The target is a domain of the bovine cation-independent mannose-6-phosphate receptor.

Target sequence: LLCGVSDGKQRFDLSALARHSELEQNWEAVDGSQREAEKKHFFINICHRVLQTGQARGCPEDAAVCAVDKNGSKNLGRFISSPTREKGNIQLSYSDGDECGGGQKIITNITLMCKPGDLESAPVLTTSRADGCFYEFEWRTAAACVL

Starting antibody Fv, numbered sequentially along each chain: VH: QVQLVQSGAEVKKPGASVKVSCKAFGYTFTDYYLHWVRQAPGQGLEWVGWINPNSGGTRYAQKFKGRVTMTRDTSISTAYMELSRLRSDDTAVYYCAREPWYSYGFFDYWGQGTMVTVSS VL: DIQMTQSPSSVSASVGDRVTIACQASQYIRSYLNWYQQRPGKAPQLLIYTASSLQSGVPSRFSGSGSGTDFTLTINSLQPEDFATYYCQQSYRIPYTFGGGTKLEIK

A model of the two together, with the target as the first chain:
Amino acid sequence: LLCGVSDGKQRFDLSALARHSELEQNWEAVDGSQREAEKKHFFINICHRVLQTGQARGCPEDAAVCAVDKNGSKNLGRFISSPTREKGNIQLSYSDGDECGGGQKIITNITLMCKPGDLESAPVLTTSRADGCFYEFEWRTAAACVL
Amino acid sequence: QVQLVQSGAEVKKPGASVKVSCKAFGYTFTDYYLHWVRQAPGQGLEWVGWINPNSGGTRYAQKFKGRVTMTRDTSISTAYMELSRLRSDDTAVYYCAREPWYSYGFFDYWGQGTMVTVSS
Amino acid sequence: DIQMTQSPSSVSASVGDRVTIACQASQYIRSYLNWYQQRPGKAPQLLIYTASSLQSGVPSRFSGSGSGTDFTLTINSLQPEDFATYYCQQSYRIPYTFGGGTKLEIK
Repeated sequence: LLCGVSDGKQRFDLSALARHSELEQNWEAVDGSQREAEKKHFFINICHRVLQTGQARGCPEDAAVCAVDKNGSKNLGRFISSPTREKGNIQLSYSDGDECGGGQKIITNITLMCKPGDLESAPVLTTSRADGCFYEFEWRTAAACVL
Repeated sequence: QVQLVQSGAEVKKPGASVKVSCKAFGYTFTDYYLHWVRQAPGQGLEWVGWINPNSGGTRYAQKFKGRVTMTRDTSISTAYMELSRLRSDDTAVYYCAREPWYSYGFFDYWGQGTMVTVSS
Repeated sequence: DIQMTQSPSSVSASVGDRVTIACQASQYIRSYLNWYQQRPGKAPQLLIYTASSLQSGVPSRFSGSGSGTDFTLTINSLQPEDFATYYCQQSYRIPYTFGGGTKLEIK
């Protein structure tokens, strides 16, 4: 598995976004459309499983994205595929998450978009499919810029 | 008023099982994880595991996996911890304690404790 | 597992004294550190959560500080009801773990 992508002309490396150490923190997003007690919290890592620390301490061991709400924690996808180029952006597709009905497993896509000079931004939830089987985040970051 | 009320003391022989109950009052039972923490006589505190009463999901400390089962009955706001194949070093006071589901992992209310004595 | 080391294991002090209890984690735990008071024969009671936040109903003479691996509970102007055993507890990683306790005795 690679934490980057090349299309023959341009090369990209997402490894600056990976969190490996307990001194670091997972990236976070919140579904703010609900009152505090009902909010769903997302813990996200790049090219690595989420760190099982702090608010993510109950997350499944192999999740690359984990959702936490009052029903517990869920694996929203594993890092088992390398990033790809999608319409000028970088897509990271995390698959083989928890069961979500009908024999399906949860998939999460993260679309990373170049924003020069910004390594302190965060991913933003843009899609949460009603059947609970698909999630989508967008993330504007310098890490997504061509090398 | 928040209160956790536990079942009475138990005396067991090695190899037996024990099931301790913890009944919740004064709050929405399914909004808080319920933990079990034990304390051997004259010793410190040891975390056994948790149950999410909303989902029934559990996490156990490794040393108890395979011997502990945590369950709940939401219709009577009661959690249970069953420990099997008891041995003398399981002698302890067993506490239930609650934690808000999305918190920093603190136990804001505790049951009164249930003494479990394992002796031959 | 994260080991929590408390020091001292016991303290003798007089009413009115200031007492400081230390708790050290074997690994970084940010501020995921809680303090409990346990009187003889009673269940523990929460005093401080997230290193420094005072639980509702706890007297202001109790305070907590620290982050990372080193944490302190301070009791200013001890009262007779403060003679008890104190435990720290980390909640950064599962399994949750407790310090060995500090017994505060009257001098």

Every structure and effect on binding here is a computer prediction, not a measurement.

## Position 50 in both chains

What happens if we change heavy tryptophan 50 to tyrosine and light threonine 50 to lysine? Predicted binding is improved, and this mutant becomes the template, the design on which further replacements are made.

Heavy Trp50 rests against target Gly58, a contact the smaller tyrosine gives up. Light position 50 has no steady contact before or after. Elsewhere, heavy Tyr102 gains a hydrogen bond to target His41, light Tyr28 meets target Glu22, and heavy Asn54 shifts its hydrogen bond from target Asn71 to the Lys70 backbone. The benefit may be indirect, and neither replacement can claim it alone.

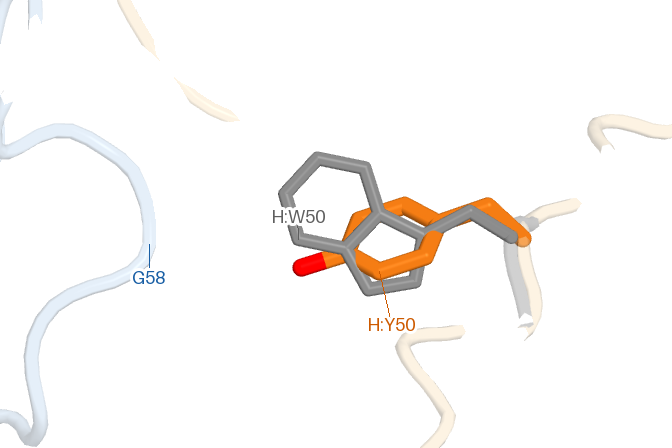
Heavy tryptophan 50 to tyrosine beside target Gly58, with the old side chain gray, the new one orange and the target blue. Throughout, dashed lines are the polar contacts of just the one model drawn; a bond that most other predictions lack is treated as absent in the text.

## Light 92 and 93

What do light tyrosine 92 to tryptophan and light arginine 93 to lysine do together? They leave predicted binding unchanged, so the template stays.

Light Trp92 keeps the packing against target Thr53 and Gly54 and the backbone hydrogen bond with Gly54, but loses tyrosine's bond to the Glu22 backbone. Light Lys93 touches Thr53, as arginine does, and adds a salt bridge to Glu22. These changes may offset each other.

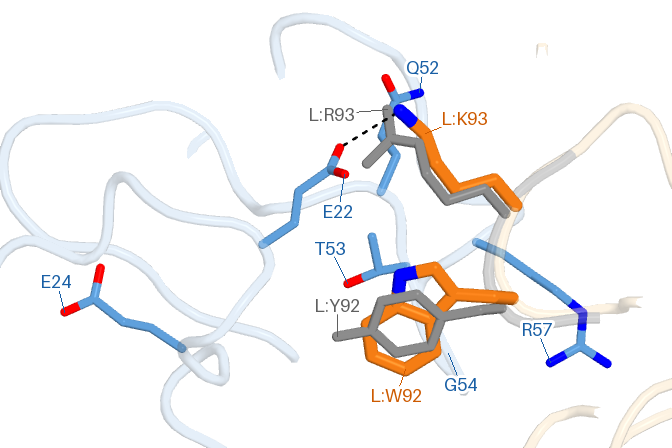
Light tyrosine 92 to tryptophan and arginine 93 to lysine, near target Glu22, Thr53 and Gly54.

## Light 28, 92 and 93

What if light tyrosine 28 to serine joins light tyrosine 92 to tryptophan and arginine 93 to lysine? Expected affinity is again similar, and the mutant is set aside.

Light Trp92 and Lys93 behave as before. Light Tyr28 lies against target Glu22 and Leu23, whereas the small serine only grazes Leu23. New hydrogen bonds from light Gln27 to Glu22 and light Arg30 to the Leu23 backbone may compensate for the missing ring.

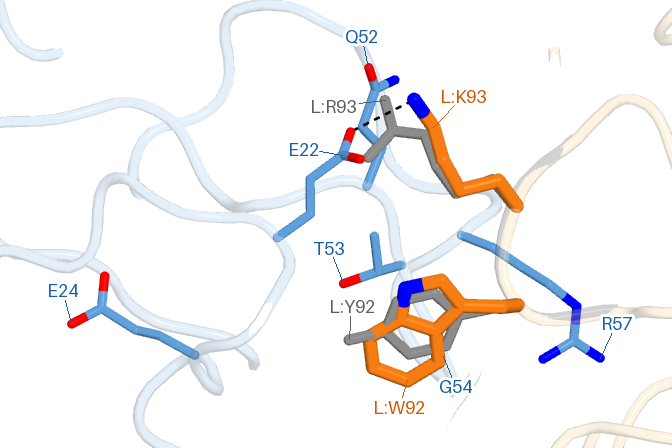
Light tyrosine 92 to tryptophan and arginine 93 to lysine in this mutant, with target Glu22, Thr53 and Gly54.

## Heavy 103

How does heavy serine 103 to leucine fare? It is predicted to destabilize the complex severely and is dropped.

Ser103, in the third heavy binding loop, uses its backbone to hydrogen-bond with target Gln55 and Arg57. With leucine, the antibody cannot be placed reliably on the target, so there are no new contacts to inspect. A plausible reading is that the bulky side chain prevents the close approach those bonds require.

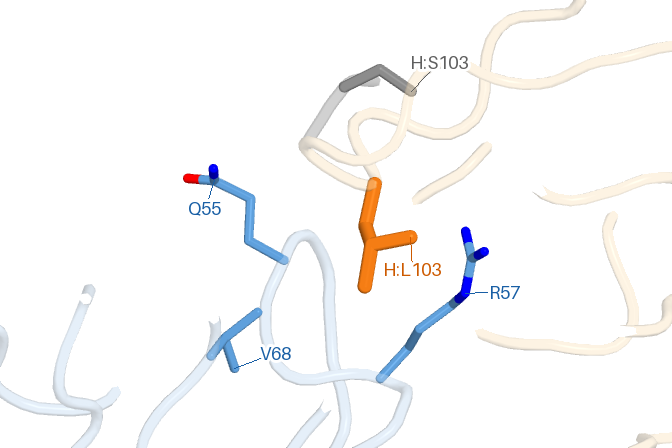
Heavy serine 103 to leucine, with target Gln55, Arg57 and Val68.

## Light 24, 50 and 92

What comes of changing glutamine 24 to arginine, lysine 50 to alanine and tyrosine 92 to tryptophan, all in the light chain? The combination is expected to enhance affinity slightly, and it becomes the template.

Only position 92 steadily touches the target. Tryptophan preserves tyrosine's contacts with target Thr53 and Gly54 while losing the bond to the Glu22 backbone. A broad ring may suit the exposed backbone of a glycine, but earlier mutants with Trp92 show no gain, so it cannot take sole credit. Across the interface, heavy Ser55 gains a hydrogen bond to the target Asn71 backbone.

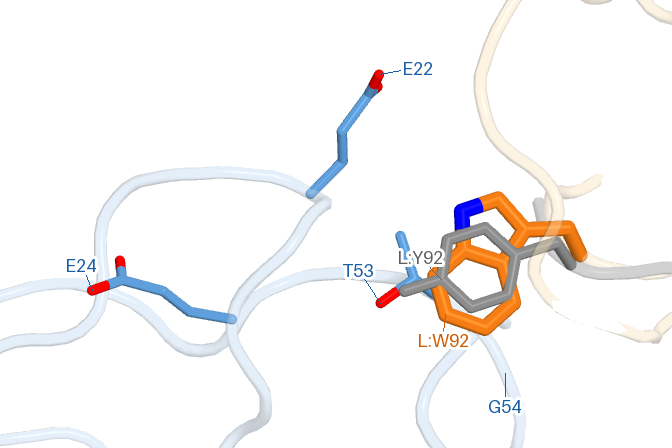
Light tyrosine 92 to tryptophan, beside target Glu22, Thr53 and Gly54.

## Heavy 34 and light 50

Does it matter if we change heavy leucine 34 to methionine and return light alanine 50 to lysine? Predicted binding is essentially unchanged, and neither is kept.

Neither position holds on to the target in either form. Light Tyr32 regains a hydrogen bond to the target Gln55 backbone, while heavy Asn52 and Ser55 lose theirs to the target backbone at Lys70 and Asn71, perhaps an even trade.

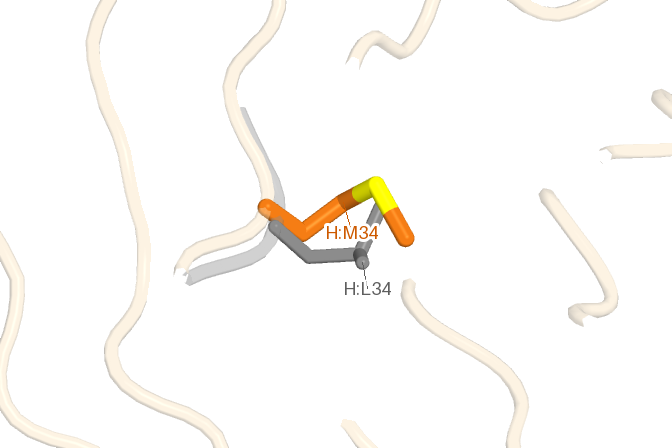
Heavy leucine 34 to methionine, with no target residue near enough to show.

## Heavy 109 and light 93

How about heavy tyrosine 109 to serine with light arginine 93 to lysine? The complex is predicted to be about as stable as before, so the template stands.

Heavy position 109 lacks a lasting target contact with either side chain. Light Lys93 again pairs its positive charge with target Glu22, but heavy Asn52 and Ser55 lose hydrogen bonds to the target's Lys70 and Asn71 loop. A new salt bridge does not guarantee a net gain.

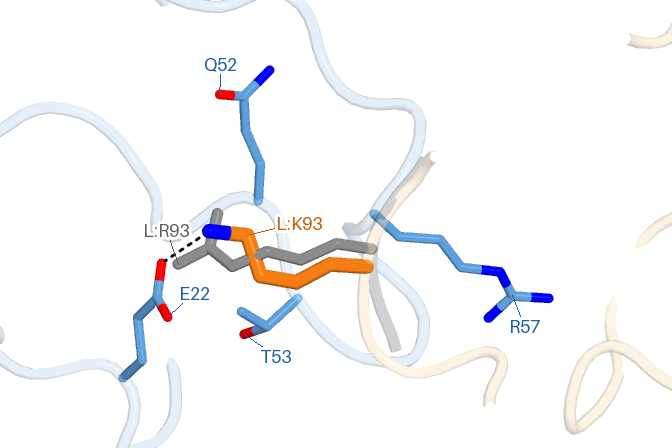
Light arginine 93 to lysine, near target Glu22 and Thr53.

## Heavy 34, 55 and 109 with light 93

What follows from heavy leucine 34 to methionine, serine 55 to lysine and tyrosine 109 to serine, plus light arginine 93 to lysine? No real change in affinity is expected, and none is carried forward.

Heavy Lys55 leans on target Asn71 in place of serine's hydrogen bond to that residue's backbone. Light Lys93 bridges to target Glu22, and heavy Arg59 gains a bond to the target Cys59 backbone. Heavy positions 34 and 109 still make no steady contact.

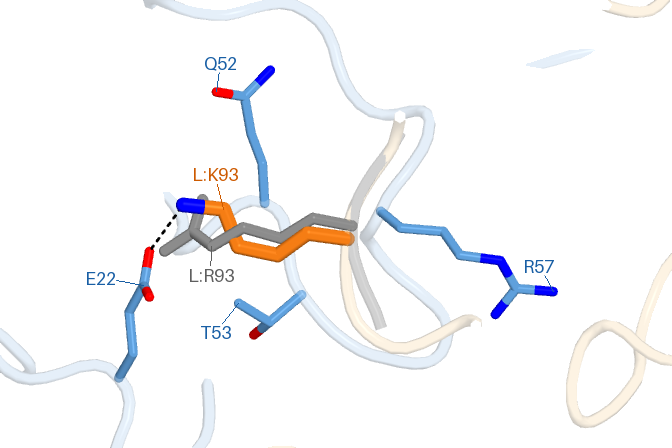
Light arginine 93 to lysine, among target Glu22, Gln52, Thr53 and Arg57.

## Heavy 55 and 109 with light 93

And with just heavy serine 55 to lysine, heavy tyrosine 109 to serine and light arginine 93 to lysine? Predicted binding is unchanged, as is the template.

Heavy Lys55 again swaps a hydrogen bond for packing at target Asn71, and light Lys93 reaches target Glu22. This mutant differs from the previous one only at heavy 34, where leucine and methionine appear interchangeable.

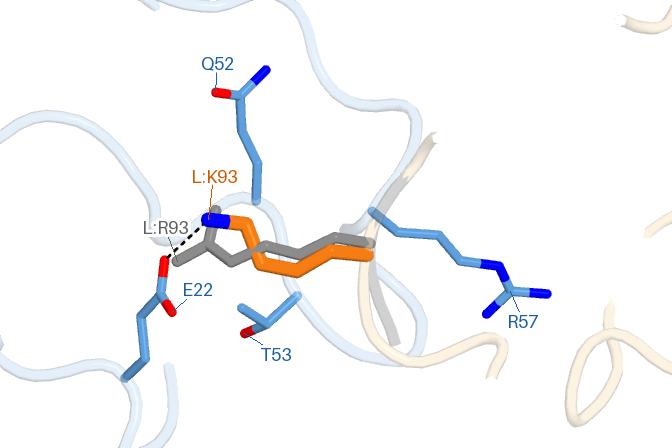
Target Glu22 and Thr53 beside light arginine 93 to lysine.

## Heavy 50, 55 and 65 with light 93

What is the effect of heavy tyrosine 50 to tryptophan, serine 55 to lysine and lysine 65 to glutamine, alongside light arginine 93 to lysine? Expected affinity holds level, and the template is retained.

Heavy Trp50 recovers its contact with target Gly58, while heavy Lys55 and light Lys93 repeat their contacts with target Asn71 and Glu22. Heavy 65 is a framework position with no steady partner. The contacts alone do not explain why the additions bring no gain.

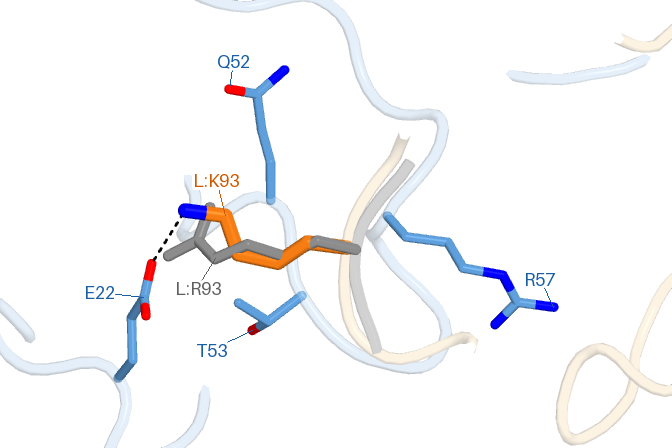
Light arginine 93 to lysine, shown with target Glu22, Thr53 and Arg57.

## Heavy 50 with light 24 and 93

What if heavy tyrosine 50 to tryptophan comes with light arginine 24 to glutamine and light arginine 93 to lysine? This is predicted to stabilize the complex slightly, making it the new template.

Heavy Trp50 reaches target Gly58 where tyrosine does not, light Lys93 adds the salt bridge to target Glu22, and light 24 remains uninvolved. Unlike the previous mutant, this one keeps heavy Ser55 bonded to the target Asn71 backbone, and light Tyr32 regains its bond to the target Gln55 backbone. Several small effects may be adding up.

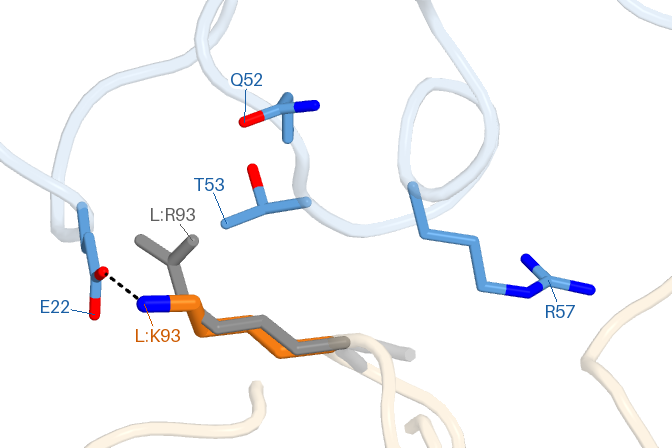
Light arginine 93 to lysine, alongside target Glu22, Gln52 and Thr53.

## Light 30 and 93

How does the complex respond to light arginine 30 to tyrosine and light lysine 93 to asparagine? Predicted binding is sharply reduced, and both are discarded.

Light Tyr30 trades arginine's hydrogen bond to target Gln25 for packing against Leu23 and Gln25 and a bond to the Leu23 backbone. Light Asn93 hydrogen-bonds to target Glu22 but loses the salt bridge and the Thr53 contact. Both replacements remove positive charge near an acidic stretch of the target, which may explain the drop, though their shares cannot be separated.

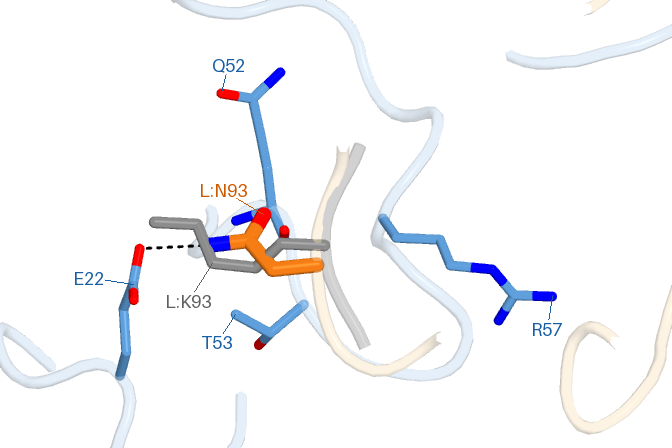
Light lysine 93 to asparagine, near target Glu22 and Thr53.

## Heavy 65 with light 24 and 28

Where do heavy lysine 65 to glutamine, light glutamine 24 to arginine and light tyrosine 28 to serine lead? Predicted binding barely moves, so the template remains.

Heavy 65 and light 24 have no steady contacts to lose. Light Ser28 again gives up the ring's packing against target Glu22 and Leu23, only brushing the latter, while light Gln27 picks up a possibly compensating bond to Glu22.

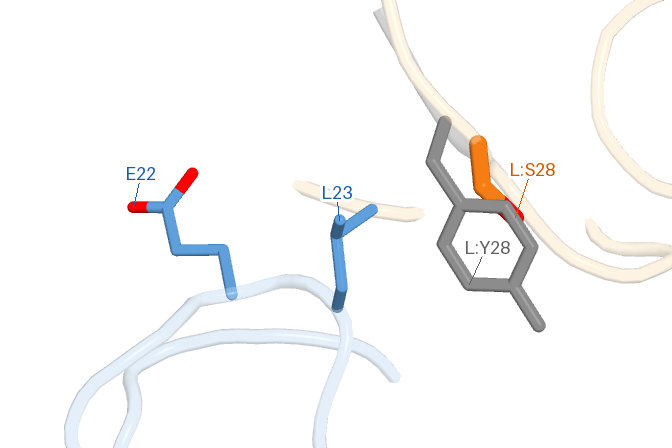
Light tyrosine 28 to serine, beside target Glu22 and Leu23.

## Heavy 50 and light 93

What about heavy tryptophan 50 to glutamine with light lysine 93 to histidine? The pair is expected to reduce affinity and is not adopted.

Heavy Gln50 loses contact with target Gly58. Light His93, shorter than lysine and mostly uncharged, keeps target Thr53 but loses Glu22. Light Tyr32 also loses its hydrogen bonds to target Gln55. Since heavy Tyr50 is tolerated without touching Gly58, that loss is probably not the whole explanation.

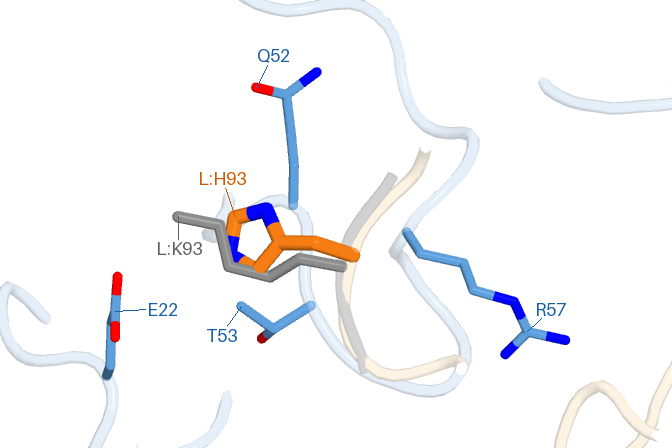
Light lysine 93 to histidine, near target Glu22 and Thr53.

## What this target wants

The best design is the template that combines heavy Trp50 with light Gln24, Ala50, Trp92 and Lys93: VH: QVQLVQSGAEVKKPGASVKVSCKAFGYTFTDYYLHWVRQAPGQGLEWVGWINPNSGGTRYAQKFKGRVTMTRDTSISTAYMELSRLRSDDTAVYYCAREPWYSYGFFDYWGQGTMVTVSS VL: DIQMTQSPSSVSASVGDRVTIACQASQYIRSYLNWYQQRPGKAPQLLIYAASSLQSGVPSRFSGSGSGTDFTLTINSLQPEDFATYYCQQSWKIPYTFGGGTKLEIK

Its modelled interface is confident, and predicted binding is greatly improved over the start. The only net replacements are light threonine 50 to alanine, tyrosine 92 to tryptophan and arginine 93 to lysine.

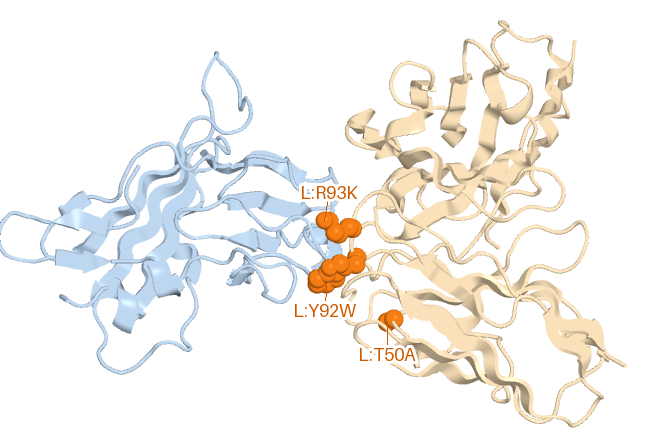
The final complex, with the target pale blue, the antibody pale orange and side chains that differ from the start as orange spheres.

The predictions favor surrounding target Arg57 with an acidic heavy Glu99, an aromatic light Tyr96, and backbone hydrogen bonds from light Ser91 and a small heavy Ser103. The rings of heavy Trp101 and Tyr102 cover target His41 and Val68. Heavy Asp31 pairs with target Lys70, and the polar heavy Asn52, Asn54 and Ser55 hold the backbone of that loop. Of these positions, only heavy 55 and 103 are varied, so the other preferences rest on contacts alone.

Around that core, the favored combination puts large rings against target glycines, light Trp92 on Gly54 and heavy Trp50 on Gly58, though tyrosine is tolerated at both. It also keeps positive side chains at light 30 and 93, facing target Gln25 and Glu22. Light 24 and 28 and heavy 34, 55, 65 and 109 appear to accept the alternatives tried. The predictions argue against a bulky leucine at heavy 103, neutralizing light 30 and 93 together, and pairing heavy Gln50 with light His93.